Side-chain changes in a nanobody designed against a bacterial NAD(P)-dependent oxidoreductase

Target sequence: MCHLLAGTKMRLVVVGGAGSLYVNKEHTMTVADSPDFPDMYKPVAAAHQKALDFLRTQNNVRWTYISPAADFQADAPKTGTWIWAGEDFTLNGKGESIISYADYAAALVEEITKGNNIQKRISVVRA

Starting nanobody: QVQLVESGGGLVQAGGSLRLSCAASGSKVIFIFTGWYRQAPGKQRELVAVIDNFDDTEYADSVEGRSTISSDNAKNTVYLQLSSLKPEDTAVYYCNARSLLGRIRDEEYDYWGQGTQVTVSS

A model of the two together, with the target as the first chain:
Amino acid sequence: MCHLLAGTKMRLVVVGGAGSLYVNKEHTMTVADSPDFPDMYKPVAAAHQKALDFLRTQNNVRWTYISPAADFQADAPKTGTWIWAGEDFTLNGKGESIISYADYAAALVEEITKGNNIQKRISVVRA
Amino acid sequence: QVQLVESGGGLVQAGGSLRLSCAASGSKVIFIFTGWYRQAPGKQRELVAVIDNFDDTEYADSVEGRSTISSDNAKNTVYLQLSSLKPEDTAVYYCNARSLLGRIRDEEYDYWGQGTQVTVSS
């Protein structure tokens, strides 16, 4: 995909993973580096990390990588509210890292239509 | 098995200072928040201070300006320095920590210590 989009004005928006979000100030540790990170999620987290690592090398592609909250719920209801964040693992005012698929999809549309986070990894959590 | 152990409480005169410590042991869990709550007799437990993994802090209004929360990740310990203590600061102080992944693992994600008594005499 990046080869086809190189040098164009088209955006590439990637549904990312939460595993690559940083959990310390020094950015030396990620969510996936946690000793208690579930084994069942390790392969998909590694794949999402590889995709992010590759995108960071693409200086001529207008990419945006959007990490969901750590608790990414398929069946939870749409709330219509979310908080944008960056590279750092971020909690909402209730101390939660959670978002529904419905709210994530709405946030993604907001970034596509109104956002300008070119060549950035951003993240989103329910407000 | 995660255990939080508070220490540093005791009897102190008004205007004095104390440093409370919260050490985590037996843990293979990363905490994203560590904080202090207190409960005076007949009152509800209230937040005192919290610190996250990015050293961002929050303080209750009642202790802002006379308390400092800090962490020592090498010792897996969080400290609460209280100064200019008042009789109304008398309470049992509890350490609380929230795990990074507890809810995703369908496990306990809030951990509490047993508490340490702080008594401020006039």
């Amino acid at each position: 995909m990046c080869h086809l989009l190189a040098g164009t004005k088209m955006r590439l928006v990637v549904v990312g993973g939460a595993g690559s979000l940083y959990v310390n100030k020094e950015h030396t540790m990620t969510v996936a580096d946690s000793p208690d990170f579930p084994d069942m999620y390790k392969p998909v987290a590694a794949a999402h990390q590889k995709a992010l690592d590759f995108l960071r090398t693409q200086n001529n592609v207008r990419w945006t990588y959007i990490s969901p909250a750590a608790d990414f719920q398929a069946d939870a209801p749409k709330t219509g509210t979310w908080i944008w964040a960056g590279e750092d693992f971020t909690l909402n005012g209730k101390g939660e890292s959670i978002i529904s698929y419905a709210d994530y999809a709405a946030a993604l549309v907001e970034e596509i239509t109104k956002g300008n986070n070119i060549q950035k990894r951003i993240s989103v959590v329910r407000a | 098995q995660v255990q939080l152990v508070e220490s540093g409480g005791g009897l102190v005169q008004a205007g004095g200072s104390l440093r409370l410590s919260c050490a985590a042991s037996g843990s293979k869990v990363i905490f994203i928040f560590t904080g202090w709550y207190r409960q005076a007799p007949g009152k509800q437990r209230e937040l005192v201070a919290v610190i996250d993994n990015f050293d961002d802090t929050e303080y209750a209004d009642s202790v802002e300006g006379r308390s400092t929360i800090s962490s020592d990740n090498a010792k897996n310990t969080v400290y609460l320095q209280l100064s200019s203590l008042k009789p109304e600061d008398t309470a049992v102080y509890y350490c609380n920590a929230r795990s990074l992944l507890g809810r995703i693992r369908d496990e306990e994600y809030d951990y509490w210590g047993q508490g340490t008594q702080v008594t401020v005499s006039s």

The site consists mostly of target loops. The nanobody's CDR1 lies against target Met29, Ser34, Pro35, Phe89 and Leu91, its CDR2 meets Val23 to Lys25 and Asp88, and its CDR3 reaches across Val31, Asp36 to Pro38, Ala70 and Gly95. Numbering is sequential along each chain and follows no antibody scheme. All structures and effects come from computational prediction, and none is measured. Each variant is compared with the parent sequence, the best design up to that point.

Asn53Arg replaces a CDR2 residue that hydrogen-bonds to the backbone of target Val23. The variant is predicted to bind worse. It has no reliable modelled pose, but a long, charged arginine is probably a poor stand-in for a short amide so near the target's main chain.

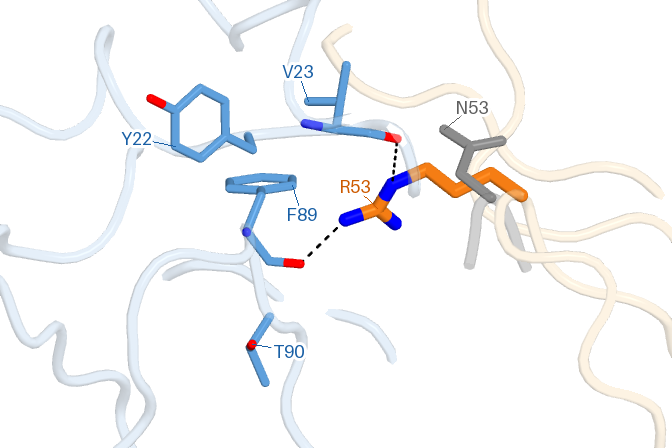
Asn53Arg beside target Tyr22, Val23, Phe89 and Thr90, with the old side chain gray, the new one orange and target residues blue. Here and below, any dashes link polar atoms that lie close in one sampled model; the text counts only contacts that most of the models share.

Asp106Gly removes a CDR3 side chain that has no consistent contact with the target. The substitution is predicted to be tolerated, with no real gain. Glycine makes no contact either, and nanobody Arg98 loses its hydrogen bond to the backbone of target Gly95. Neither the aspartate nor that bond seems to contribute much.

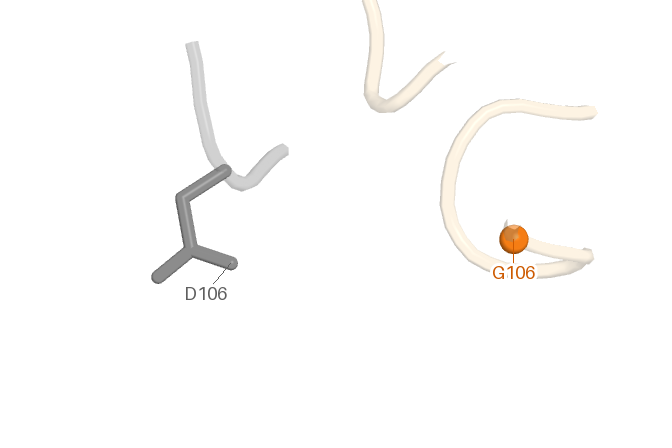
Asp106Gly, with the old binder overlaid on the new pose and no target residue near enough to draw.

Phe54Gln alters the CDR2 ring that rests against target Val23, Asn24, Lys25 and Asp88. The result is a poorer predicted binder, with an uncertain placement. Although these neighbors are mostly polar, a flexible amide likely cannot replace the broad, flat surface that the ring offers them.

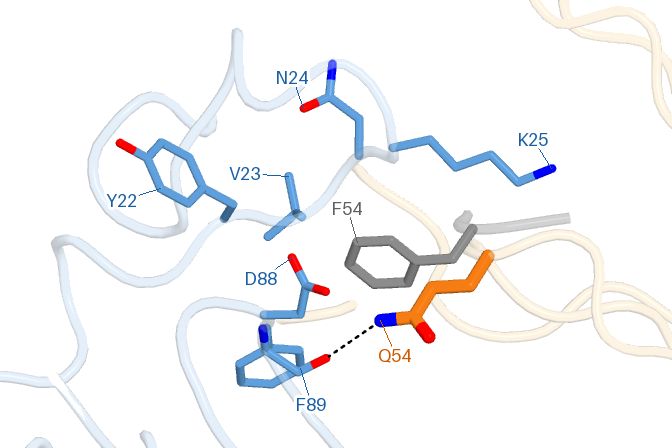
Phe54Gln among target Tyr22, Val23, Asn24, Lys25, Asp88 and Phe89.

Leu101Met changes a CDR3 residue lying against target Asp36 and Phe37. It is computed to be favorable and enters the parent sequence. Methionine keeps both contacts and adds Ser34 and Pro38, probably because its longer, unbranched chain can follow the loop. Elsewhere, nanobody Arg103 takes over from Arg98 in bonding to the backbone of target Gly95, nanobody Ile104 replaces Ile32 against target Phe89, and nanobody Leu100 loses touch with target Val31.

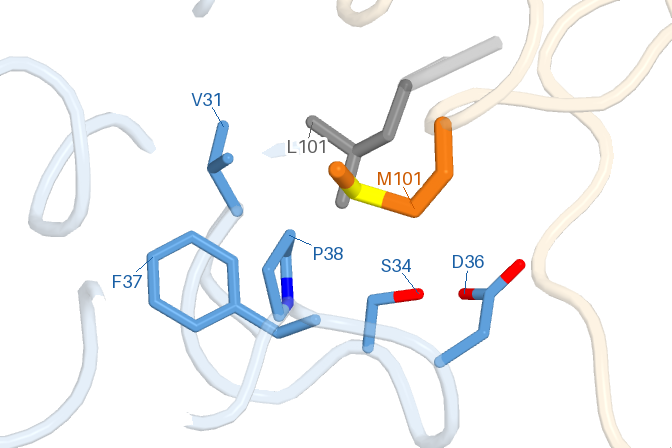
Leu101Met with target Val31, Ser34, Asp36, Phe37 and Pro38.

Arg103Pro replaces the CDR3 arginine now bonded to the backbone of target Gly95. Predicted binding is about the same, and the parent sequence stays. Proline has no lasting contact, and nanobody Ile104 leaves target Phe89 while nanobody Arg105 settles against target Asp36. The bond to Gly95 again appears dispensable.

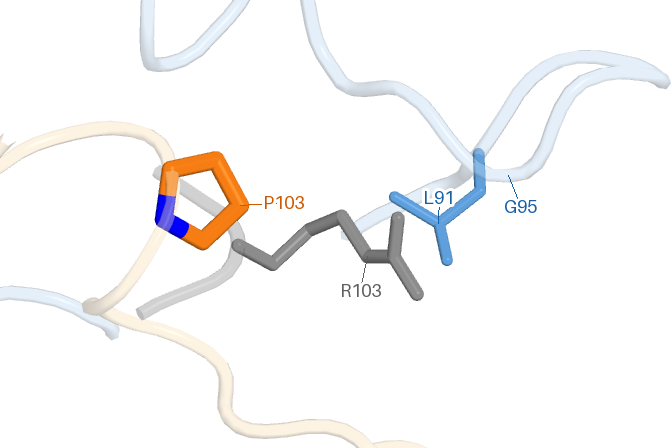
Arg103Pro near target Leu91 and Gly95.

Arg105His changes a CDR3 residue that only grazes target Pro38 in the parent sequence. This variant is predicted to bind worse and cannot be placed with confidence. So light a contact does not explain the loss, though arginine's positive charge may matter near the acidic target Asp36.

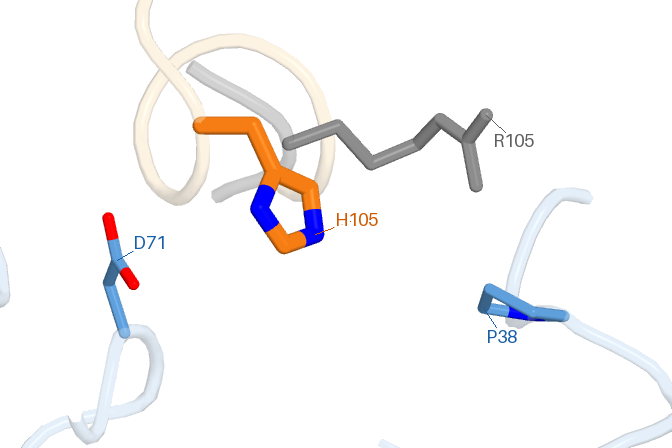
Arg105His with target Pro38 and Asp71.

Leu100Phe enlarges the CDR3 side chain that sits against target Val23 and Phe89. It is predicted to be severely damaging. No dependable pose emerges, and the likeliest explanation is that a hydrophobic space suited to leucine cannot take a larger, rigid ring.

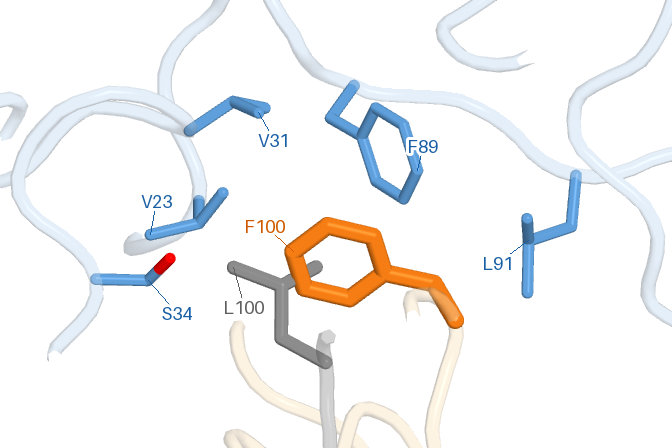
Leu100Phe amid target Val23, Val31, Ser34, Phe89 and Leu91.

Asp106Tyr returns to the CDR3 aspartate, which still makes no regular contact. The variant is a better predicted binder and becomes the parent sequence. Tyrosine lies against Asp71, on a target strand, and hydrogen-bonds to it. Since glycine here makes no difference, the gain probably comes from the new contact more than from removing a negative charge.

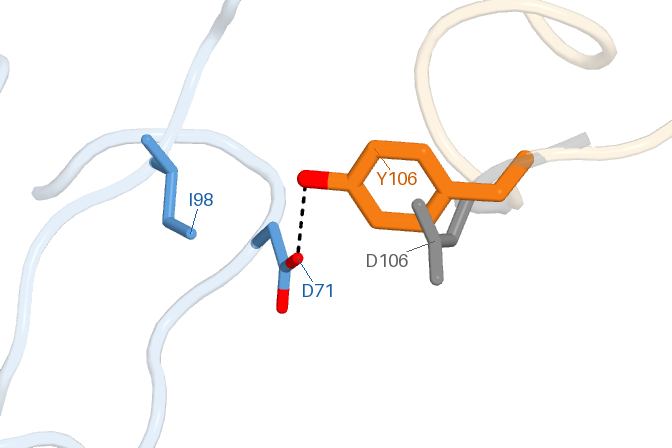
Asp106Tyr beside target Asp71 and Ile98.

Tyr106Trp exchanges that partner of target Asp71 for a larger aromatic. The substitution is computed to be unfavorable. Tryptophan rests on target Glu96 and makes neither contact with Asp71, which suggests that tyrosine's shape and terminal hydroxyl count for more than aromatic bulk.

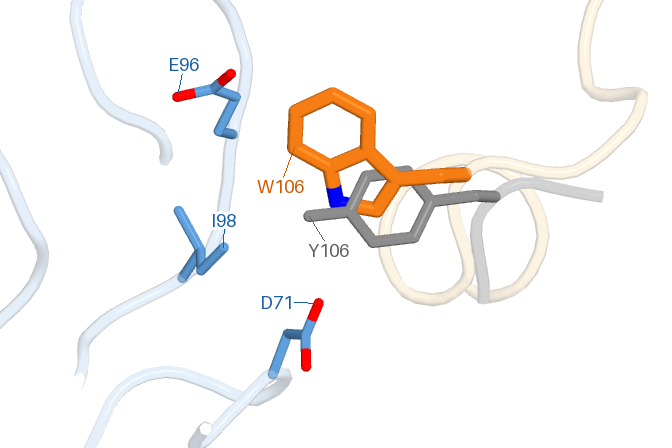
Tyr106Trp with target Asp71, Glu96 and Ile98.

Arg105Trp puts a large ring where nanobody arginine now leans on target Pro38. It is predicted to bind worse. Tryptophan keeps Pro38 and also reaches target Tyr41, so the wider contact apparently fails to make up for something arginine supplies, possibly its charge.

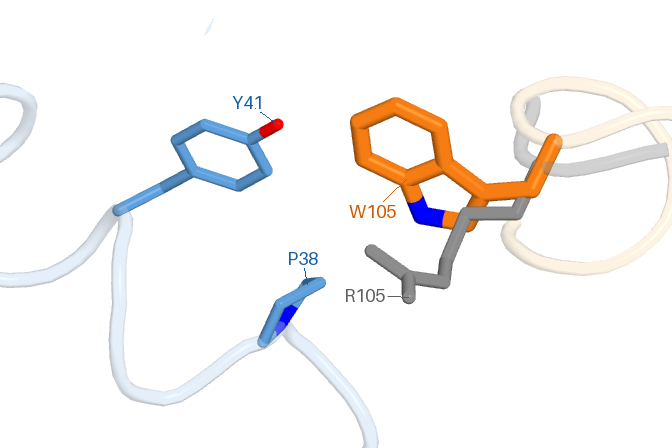
Arg105Trp next to target Pro38 and Tyr41.

Arg105Ile replaces the same neighbor of target Pro38 with a branched aliphatic residue. This too is a poorer predicted binder. Isoleucine still touches Pro38, so the contacts give no explanation. Histidine, tryptophan and isoleucine all lack arginine's flexible reach and firm positive charge, and either could be what matters.

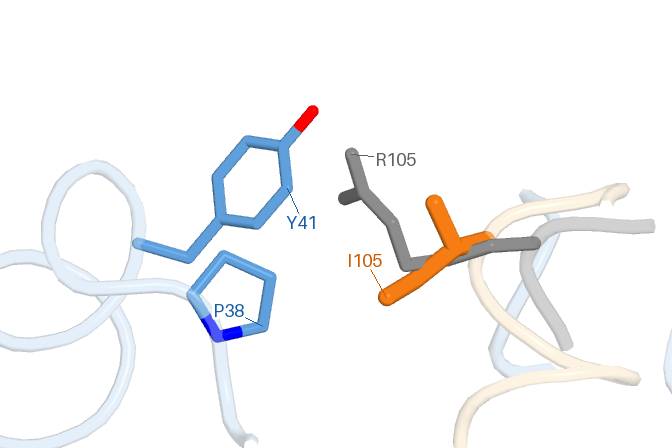
Arg105Ile next to target Pro38 and Tyr41.

Phe33Tyr/Phe54Lys changes two nanobody rings, one in CDR1 against target Leu91 and the other in CDR2 against target Val23 to Lys25 and Asp88. The pair is predicted to bind far worse. Tyr33 retains Leu91, whereas Lys54 touches only Asp88. Losing the ring at 54 is a plausible cause, in line with the glutamine result, but the two effects cannot be separated.

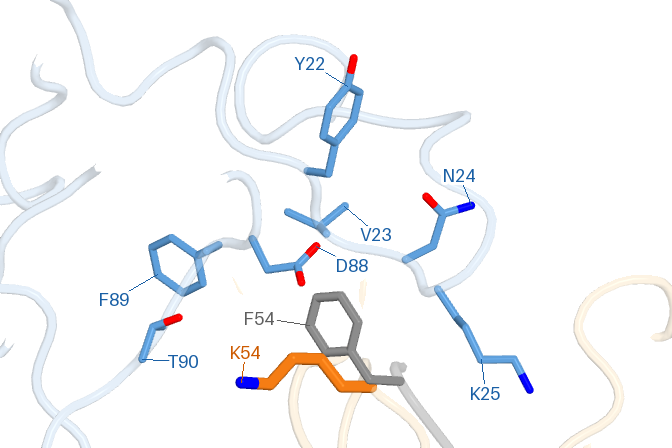
Phe54Lys with target Tyr22, Val23, Asn24, Lys25, Asp88, Phe89 and Thr90.

Asn53Ala trims the CDR2 amide bonded to the backbone of target Val23. The change is predicted to be damaging. Alanine only brushes target Val23, Asn24 and Lys25, and nanobody Phe54 loses Lys25. A new bond from nanobody Arg105 to the backbone of target Asp36 does not compensate. With both a larger and a smaller residue faring worse, asparagine probably has the length and polarity to hold CDR2 against this loop.

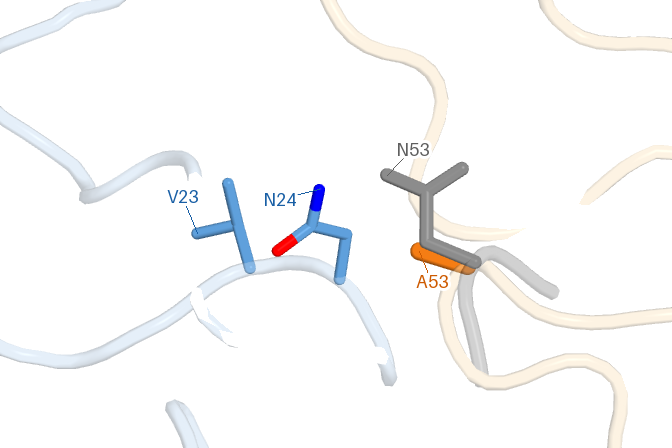
Asn53Ala beside target Val23 and Asn24.

Phe54Tyr/Tyr106Ser adds a hydroxyl to the nanobody ring on target Val23 to Lys25 and Asp88, and shortens the residue bonded to target Asp71. The variant is a much poorer predicted binder. Tyr54 keeps the ring's contacts and adds hydrogen bonds to target Asp88 and the Tyr22 backbone, while Ser106 scarcely reaches Asp71. Nanobody Arg105 trades target Pro38 for a bond to the Asp36 backbone. The lost grip on Asp71 likely contributes, but Tyr54 is never tried alone and may carry a cost of its own.

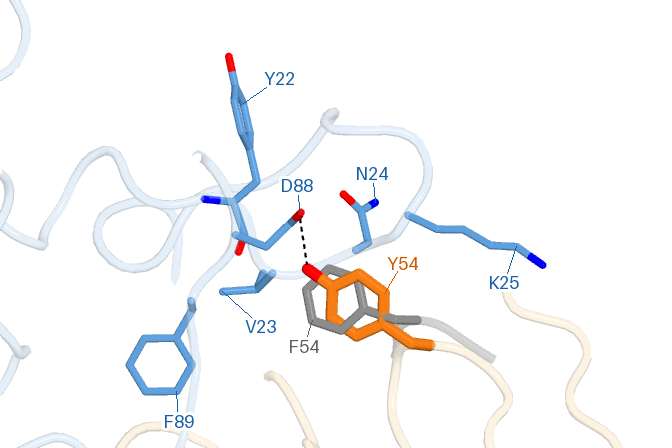
Phe54Tyr with target Tyr22, Val23, Asn24, Lys25, Asp88 and Phe89.

Asp56Asn/Arg98Gln neutralizes a CDR2 acid and a CDR3 base, neither of which consistently touches the target in the parent sequence. The pair is predicted to be advantageous and is carried forward. Neither new residue makes a stable contact, so the interface does not account for the gain, and neither substitution can be credited alone.

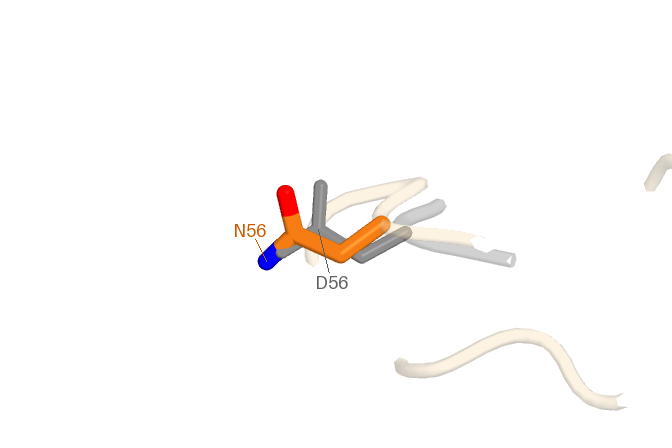
Asp56Asn, with no target residue near enough to draw.

The best design combines Asp56Asn/Arg98Gln/Leu101Met/Asp106Tyr. It is predicted to bind far better than the starting nanobody, and its interface is modelled with confidence.

Final nanobody: QVQLVESGGGLVQAGGSLRLSCAASGSKVIFIFTGWYRQAPGKQRELVAVIDNFDNTEYADSVEGRSTISSDNAKNTVYLQLSSLKPEDTAVYYCNAQSLMGRIRYEEYDYWGQGTQVTVSS

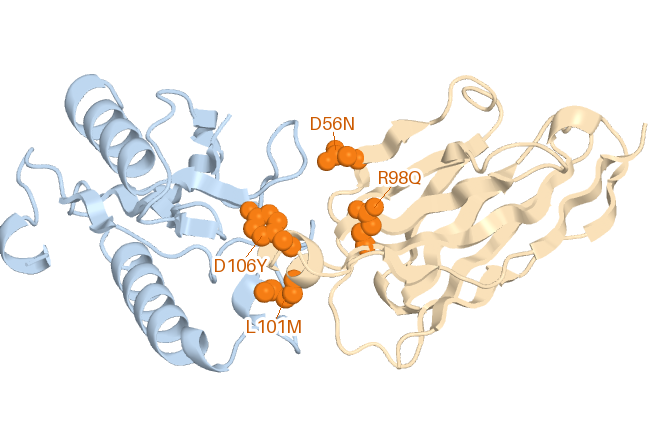
The whole final complex, with the target pale blue, the binder pale orange and side chains that differ from the start as orange spheres.

The predictions favor close-fitting side chains on this target's loops, held by specific hydrogen bonds. In CDR2, they favor Asn53 bonded to the backbone of target Val23 and a Phe54 ring across target Val23 to Lys25 and Asp88. In CDR3, they favor a compact hydrophobic Leu100 against target Val23, Val31 and Phe89, a flexible Met101 along target Ser34 and Asp36 to Pro38, Arg105 beside target Pro38, and Tyr106 bonded to target Asp71. Nanobody Ile30, Phe33 and Ile104 add nonpolar contacts, though none is varied alone. Position 103 tolerates proline, and neutral amides at 56 and 98 are favored as a pair.

The changes to avoid, by these predictions, are arginine or alanine at nanobody position 53, a flexible polar chain at 54, phenylalanine at 100, histidine, tryptophan or isoleucine at 105, and residues at 106 that miss target Asp71. Added bulk or extra contacts do not by themselves improve predicted binding.